# Substitutions in a minibinder against an Actinomyces protein

The target was a pyridoxamine 5'-phosphate oxidase N-terminal domain-containing protein from Actinomyces, possibly a single domain of it.

Target sequence: MEWNTDSALELSTIMERVTTILDEDDMCVLGTVEEQGPRLTPCFFAPLGDHRLAFVSSKGARHVANAQADPRCSALVVPRRPQGRPVSVHLSGPVTRPRGGSRLAAITAYAARMSGRLSSAANGVHDLLDKRVFVLETERIELVDTRLQRGTIRVERTPSSSTLREQVA

Starting minibinder, 82 residues: SEDEDEAILLALAFKIYRVIGKEVKDEEEREKLLRDFLETFGKKPEESKEEAVEAFEELKEKMGYTPDVVKLLKEFKEVVER

Modelled complex:
């Protein structure tokens, strides 16, 4: 998988700024689709590789059910510390349940960020039995930071394994 | 079940981070241990379960500074291996 941008900025500059924003803020607003319209849910998250987001929610949560029924999900992160200019990151992609090594990565990243916030985790598993680990599998990123560019900077993932085969008809 | 194992792993991960933060007094050593734990699992989402367990054993040997952390890491590994 490979990231591509329509911006004149170097991709590494864009992605480094996204990393900084996601490292400095631990809450997003998760957008999900439901029959009655869009739903916005505040979620704590931990960043993963390729700007995916790990989060934990109750298995019966409304945004979980929404994401299972419709893969069009998004997360908005707005730095809570004033920047003196517009700054935001919008991430979009499907929400999945991680498996195997991906599950371990999501669990450890989330625990690292959230360990000081959840007092009951030390007392055992029973407080977490209804909780599940999820990953926003980010496919598109929109960065607003007017110090870098006046308009929205757009980045998206495309298959990179097709480089040798992209020359087909 | 797999969902119960996930809850157990999450609880253990929280406890590991909390115990490291509480029992490791030297700030540099504490940050290194927390980083090593995160890097062992957070950088290898595509690796097989067996490879993750082997990386975990390497981490456990490096982090053998406190008996409480070693015990928790061992419990974590046992659940992963199920």
């Amino acid at each position: 998988m490979e990231w591509n941008t329509d911006s004149a900025l170097e991709l590494s500059t864009i992605m480094e700024r996204v990393t900084t924003i996601l490292d400095e803020d631990d809450m997003c607003v998760l957008g999900t689709v439901e029959e009655q319209g869009p739903r916005l849910t505040p979620c704590f998250f931990a960043p993963l590789g390729d700007h995916r987001l790990a989060f934990v929610s109750s298995k019966g949560a409304r945004h979980v059910a929404n994401a299972q029924a419709d893969p069009r999900c998004s997360a908005l992160v707005v730095p809570r510390r004033p920047q003196g200019r517009p700054v935001s990151v919008h991430l979009s992609g499907p929400v999945t349940r991680p498996r195997g090594g991906s599950r371990l990565a999501a669990i450890t990243a989330y625990a690292a960020r959230m360990s000081g916030r959840l007092s009951s985790a030390a007392n055992g598993v029973h407080d977490l039995l209804d909780k599940r680990v999820f990953v926003l599998e980010t496919e598109r990123i929109e960065l607003v930071d007017t110090r870098l560019q006046r308009g929205t900077i757009r980045v998206e993932r495309t298959p990179s394994s097709s480089t040798l085969r992209e020359q087909v008809a | 079940s797999e969902d119960e194992d996930e809850a157990i792993l999450l609880a253990l991960a929280f406890k590991i981070y909390r115990v490291i933060g509480k029992e490791v007094k030297d700030e540099e050593e504490r940050e290194k241990l927390l980083r090593d734990f995160l890097e062992t699992f957070g950088k290898k989402p595509e690796e097989s379960k067996e490879e993750a367990v082997e990386a975990f054993e390497e981490l456990k040997e490096k982090m053998g500074y406190t008996p409480d952390v070693v015990k928790l890491l061992k419990e974590f590994k046992e659940v992963v291996e199920r």

The site centred on the target's helical stretch from G101 to L118, together with V125, L128, L129 and neighbouring strands. Much of it was nonpolar, with arginines such as R97, R103 and R132 adding positive charge. Binder helix 1 made most of the starting contacts, joined by helix 2, the loop after it, and helix 4.

All structures were predicted, and each effect came from comparing computed interfaces, not from measurement.

## Step 1: Y17F/G42P

In helix 1, binder Y17 lay against target T108, A111 and A112 and hydrogen-bonded to the T108 backbone. Binder loop residue G42 grazed target A105 and T108. With Y17F/G42P, predicted binding improved relative to the start, and the variant became the running best.

F17 kept the packing without the hydrogen bond, while P42 brushed target G101 and A105. Binder L38 gained contact with target A112, and binder F41 with target A105. The hydroxyl appeared dispensable and proline may have stiffened the loop, but their contributions could not be separated.

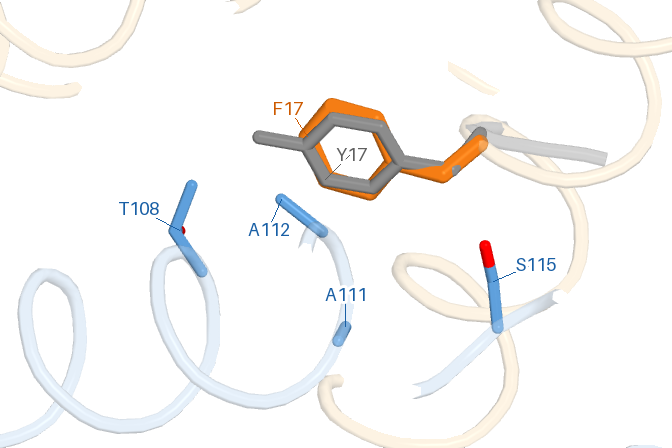
Y17F, with the old side chain in gray, the new one in orange, and target T108, A111, A112 and S115 in blue. Each close-up shows one of several predicted models, with close polar atoms joined by dashes; the text follows the consensus of the predictions, so the two can differ.

## Step 2: P42L/K44D

Binder P42 lightly touched target G101 and A105, and binder K44 skimmed target R52, G101 and S102. According to the structural model, P42L/K44D decreased binding, and it was dropped.

Neither new residue held a steady contact, and helix 1 lost packing between binder A7 and target L128 and between binder L9 and target I107. Removing the proline may have loosened the loop and shifted the binder.

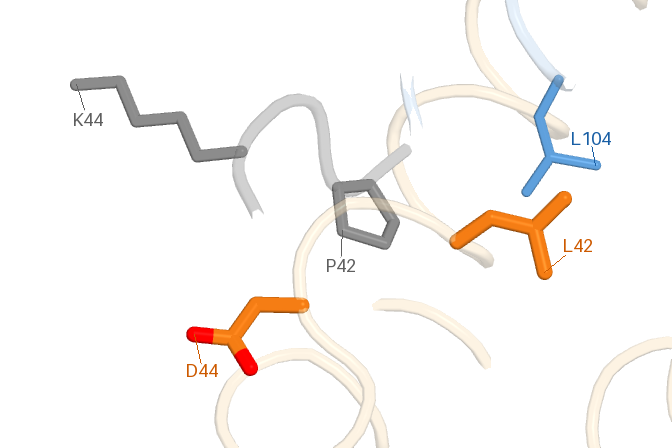
P42L/K44D near target L104, with the old binder laid onto the new pose.

## Step 3: A7S/F56M

Binder A7 rested against target L128 and L129, while F56, in binder helix 3, just reached target T108. Following A7S/F56M, the modelled complex was about equally stable, so the running best stood.

S7 still packed against target L129 and hydrogen-bonded to target R132 and the backbones of L128, L129 and K131. M56 had no consistent contact. The new bonds may only have repaid the cost of taking a hydroxyl out of water.

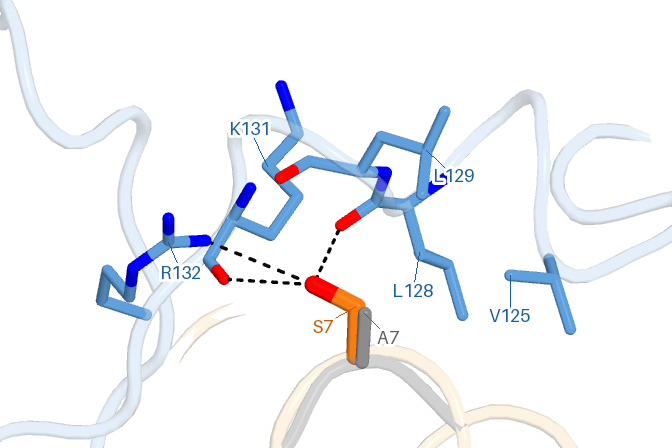
A7S beside target V125, L128, L129, K131 and R132.

## Step 4: D3E/E6W

Binder D3 formed salt bridges with target R97 and R132. Binder E6 also paired with R97, lay against target R103 and V133, and hydrogen-bonded to the V133 backbone. D3E/E6W was a large loss for predicted binding and was discarded.

The variant could not be placed reliably on the target, so its contacts were unknown. Plausibly, a bulky, uncharged tryptophan and a longer acid together disrupted the fit to the arginines.

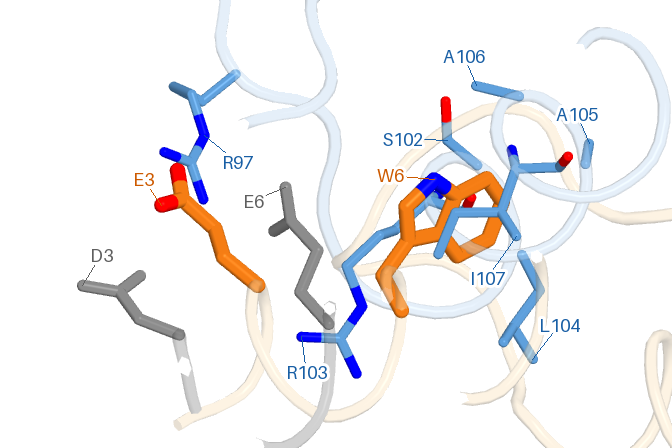
D3E/E6W near target R97, R103 and I107, with the variant laid onto the earlier design's pose.

## Step 5: L34K/L38A/K43F

In binder helix 2, L34 had no steady target contact, and L38 leaned on target T108 and A112. The backbone of binder loop residue K43 hydrogen-bonded to target R52. For L34K/L38A/K43F, computed binding improved on the running best, and all three substitutions were carried forward.

F43 settled among target L48, R52, S102, A105 and V135. The A38 backbone hydrogen-bonded to target T108, and K34 stayed off the interface. Covering a partly nonpolar patch and removing a positive charge near an arginine were plausible benefits, though the smaller residue at 38 may also have mattered.

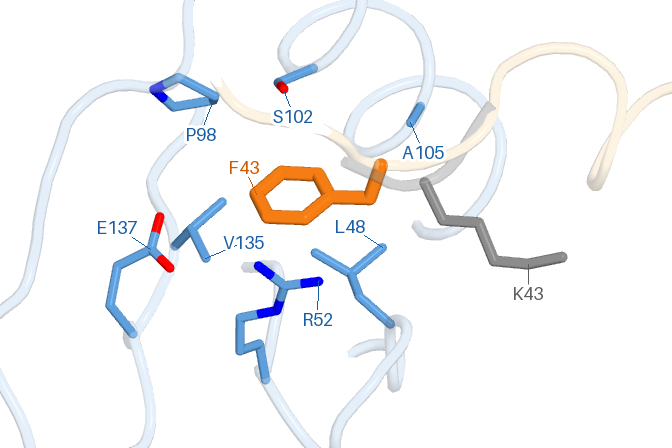
K43F among target L48, R52, S102, A105 and V135.

## Step 6: K44L/P45D

The backbone of binder K44 hydrogen-bonded to target S102, which binder P45 touched only lightly. In the structural model, K44L/P45D sharply decreased binding, and the running best was retained.

Neither new residue engaged the target steadily. Binder F43 lost target L48 and R52, and binder F41 lost target A105, although new packing appeared on target L104 and I107. The loop probably changed shape, perhaps through losing the proline's constraint.

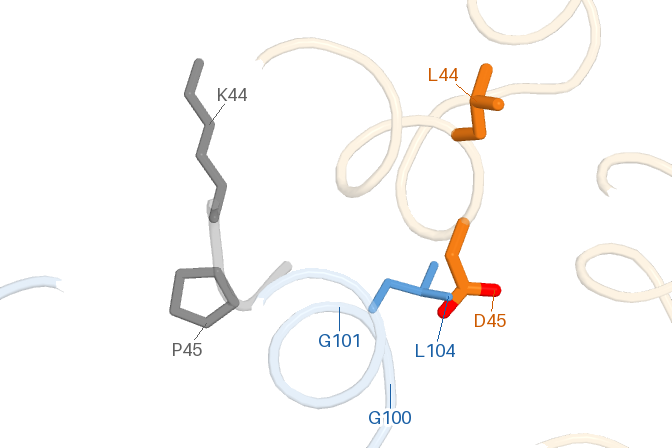
K44L/P45D near target G100, G101 and L104, with the old binder laid onto the new pose.

## Step 7: K44D/G64K

Binder K44 still had its backbone bond to target S102, whereas binder G64, in a later loop, had no regular partner. Following K44D/G64K, the predicted complex was more stable, and this became the running best.

D44 kept the backbone bond and K64 made no steady contact, so the contacts did not explain the gain. An acid might suit the arginine-rich surroundings. The result also hinted that P42L had been the liability in step 2, though the backgrounds differed.

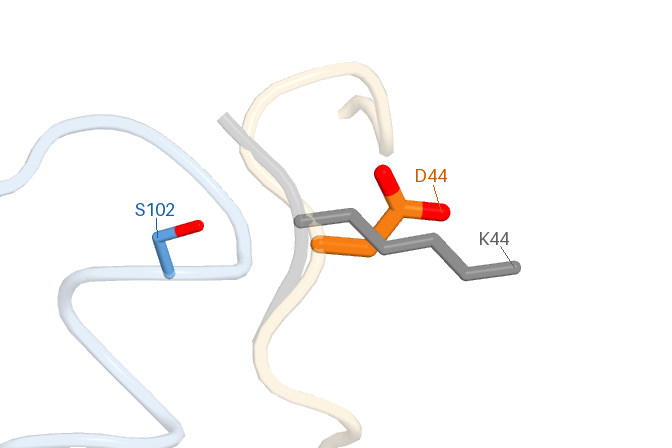
K44D beside target S102.

## Step 8: T40A/E47I

Of these two binder loop residues, T40 had no lasting target contact and E47 grazed target G100 and G101. T40A/E47I was a gain for predicted binding, and both substitutions were kept.

I47 packed against target G101, while A40 remained off the interface. Binder F14 gained target L128, binder F43 gained target E137, and binder R18 hydrogen-bonded to the target L118 backbone. Glycine leaves backbone exposed for a nonpolar side chain to cover, which may have helped seat the binder, but T40A could have contributed too.

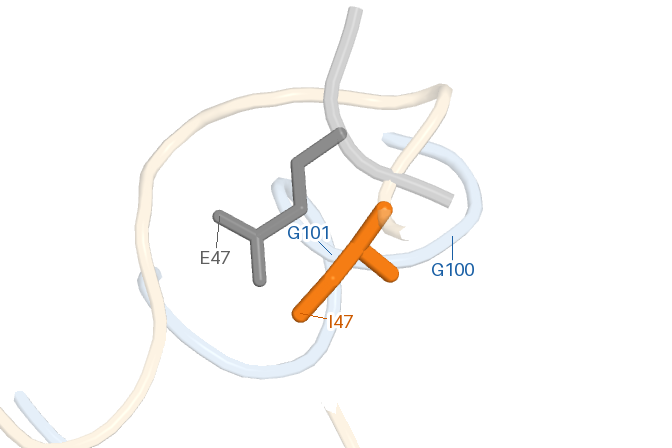
E47I beside target G100 and G101.

## Step 9: L9W/F14S

In helix 1, binder L9 touched target I107, and binder F14 was surrounded by target Y110, A111, M114, S115, L118, N123 and L128. With L9W/F14S, modelled binding deteriorated greatly relative to the running best, and the pair was rejected.

W9 spread over target R103, L104 and I107, but S14 scarcely reached target A111 and S115. The hydrogen bonds from binder R18 and A38 also disappeared. A small polar residue probably left the largely hydrophobic pocket unfilled, though the tryptophan may also have displaced the helix.

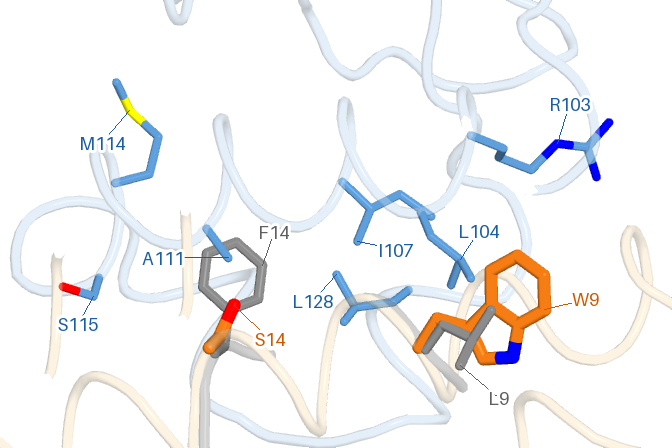
L9W/F14S with target R103, L104, I107, A111, M114, S115 and L128.

## Step 10: F14I/R18K

Binder F14 occupied that same pocket, while binder R18 bonded to the target L118 backbone and lay against target S119. According to the model, F14I/R18K left binding essentially unaffected, and it was not adopted.

I14 packed only against target A111 and S115. K18 preserved the backbone bond and also touched S115. Set beside step 9, this suggested that a medium-sized nonpolar side chain could suffice at position 14 without filling the whole pocket.

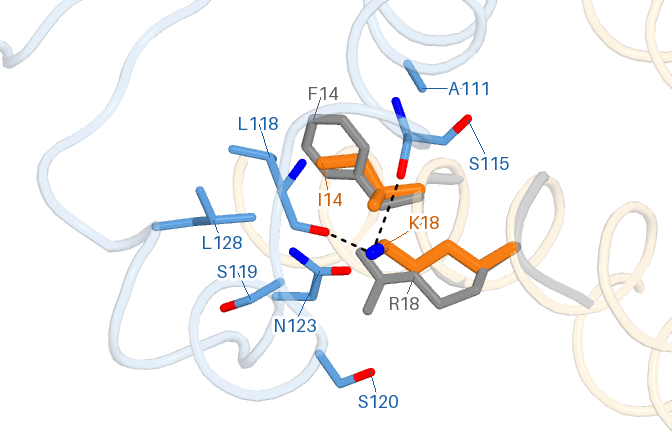
F14I/R18K with target A111, S115, L118, S119 and L128.

## Step 11: E4R/I8V

Early in helix 1, binder E4 brushed target L129, and binder I8 rested on target V125. Following E4R/I8V, the computed complex was about as stable as before, leaving the running best in place.

R4 and V8 kept the same partners, though binder F14 lost contact with target L128. Position 4 seemed too peripheral for a charge reversal to matter, and valine apparently covered V125 adequately.

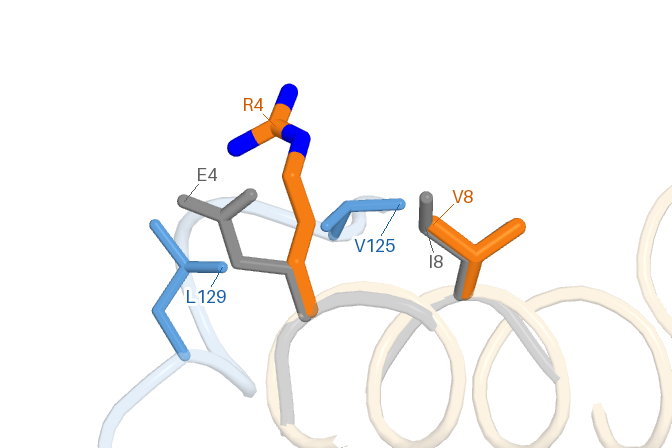
E4R/I8V beside target V125 and L129.

## Step 12: E2D/F17A/F43D

Binder E2 made glancing contact with target R99 and R103, and binder F17 covered target T108, A111, A112 and S115. Binder F43 sat among target L48, R52, S102, A105, V135 and E137. E2D/F17A/F43D was roughly binding-neutral in the prediction and was not carried forward.

A17 retained only faint contacts. However, D2 formed a salt bridge with target R103, and D43 formed one with target R52 while hydrogen-bonding to target S102. These polar gains may have offset the lost aromatic packing.

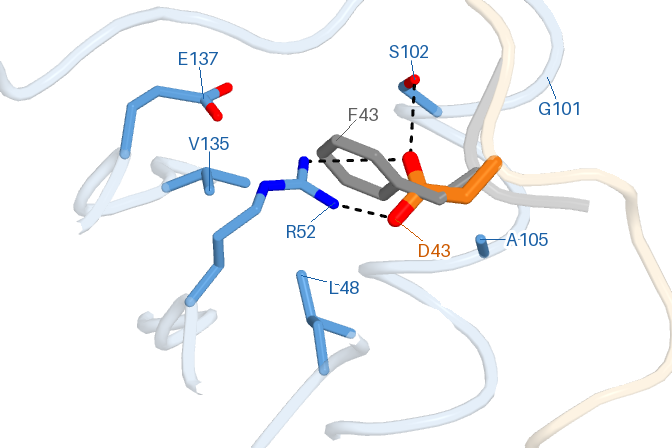
F43D among target L48, R52, S102, A105 and V135.

## Step 13: A11S/F43L

Binder A11 lay against target V125, and binder F43 covered the patch around target L48 and R52. For A11S/F43L, predicted binding deteriorated relative to the running best, which stayed unchanged.

S11 still touched V125. L43 kept target L48, R52 and A105 but lost S102, V135 and E137, and binder R18 lost its bond to target L118. Leucine may have surrendered packing without polar compensation, or the serine hydroxyl may have been ill suited to a nonpolar neighbour.

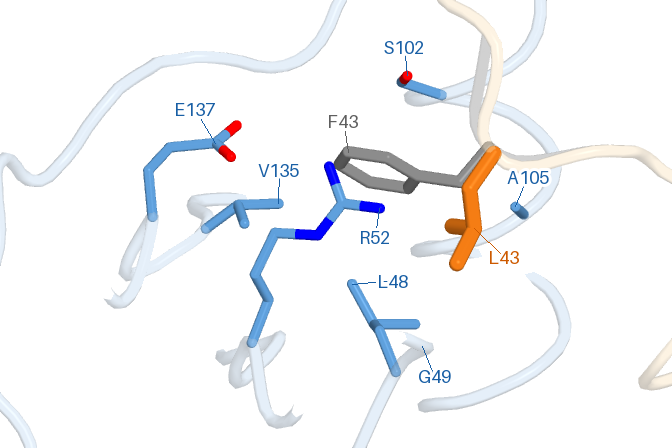
F43L among target L48, R52, S102, A105, V135 and E137.

## Step 14: F41L/F76P

Binder loop residue F41 packed against target L104 and T108, and F76, in binder helix 4, also met L104. The structural model indicated that F41L/F76P greatly decreased binding, and it was set aside.

No dependable bound arrangement emerged. Proline lacks the backbone NH needed for helical hydrogen bonding and may have disrupted helix 4, while losing both rings could have uncovered target L104.

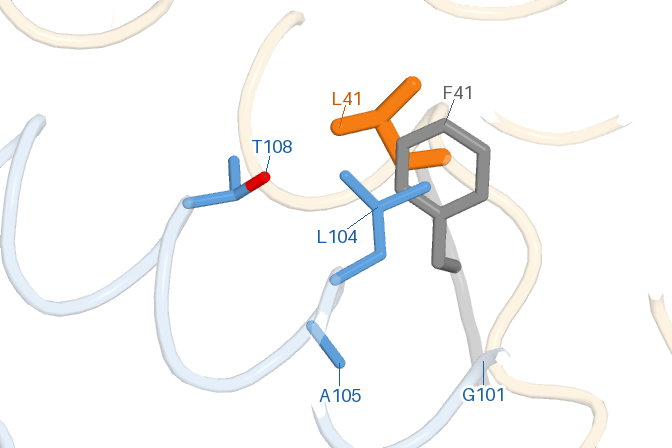
F41L near target G101, L104, A105 and T108.

## Step 15: E2D/F43Q

Binder E2 again skimmed target R99 and R103, and binder F43 occupied its patch beside target R52. Following E2D/F43Q, the predicted complex was about equally stable, and the running best was kept.

D2 paired with target R103. Q43 packed against target L48 and A105 and hydrogen-bonded to target R52 and the G49 backbone. Binder R18 and D44 lost their bonds to the target backbone. As in step 12, polar contacts may have compensated for the ring, but E2D was present both times and could have masked a cost.

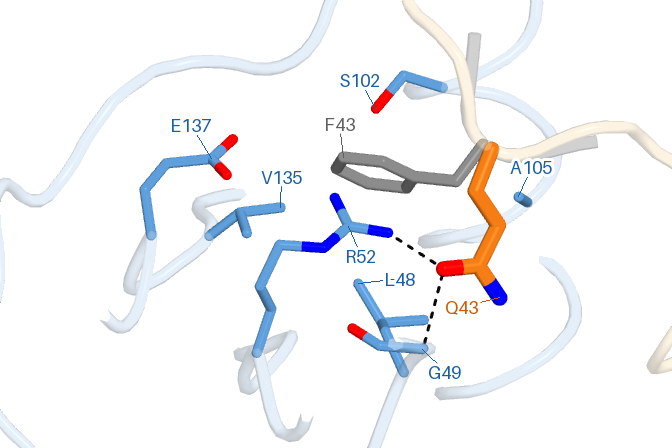
F43Q among target L48, G49, R52 and A105.

## The final design

The overall best was the design from step 8, carrying Y17F/L34K/L38A/T40A/G42P/K43F/K44D/E47I/G64K. It was predicted to bind far better than the start, with a confidently modelled interface.

Final sequence: SEDEDEAILLALAFKIFRVIGKEVKDEEEREKLKRDFAEAFPFDPEISKEEAVEAFEELKEKMKYTPDVVKLLKEFKEVVER

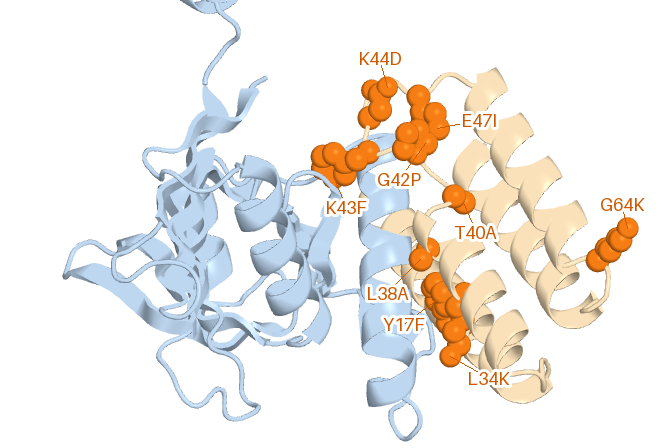
The final complex, with the target in pale blue, the binder in pale orange, and side chains that differ from the start as orange spheres.

## What this target wants from a binder

The predictions favored a first helix with acids at binder positions 3 and 6, facing target R97 and R132, followed by a nonpolar face at positions 7 to 11 against target I107, V125 and L128. Binder position 14 appeared to need nonpolar bulk, with phenylalanine reaching furthest and isoleucine tolerated. Phenylalanine suited position 17, although alanine was tolerated alongside new salt bridges elsewhere.

In the binder loop, the favored designs had prolines at 42 and 45, an aspartate at 44 whose backbone bonded to target S102, and isoleucine at 47 over target G101. Binder position 43 accepted either an aromatic ring or, together with E2D, a polar group bonding to target R52. Binder F41 and F76 covered target L104.

The predictions disfavored variants that replaced the loop prolines, put tryptophan at 6 or 9, placed serine at 11 or 14, reduced F41 or F43 to leucine, or introduced proline into helix 4. Every substitution was made in combination, so these preferences remained inferences about individual positions.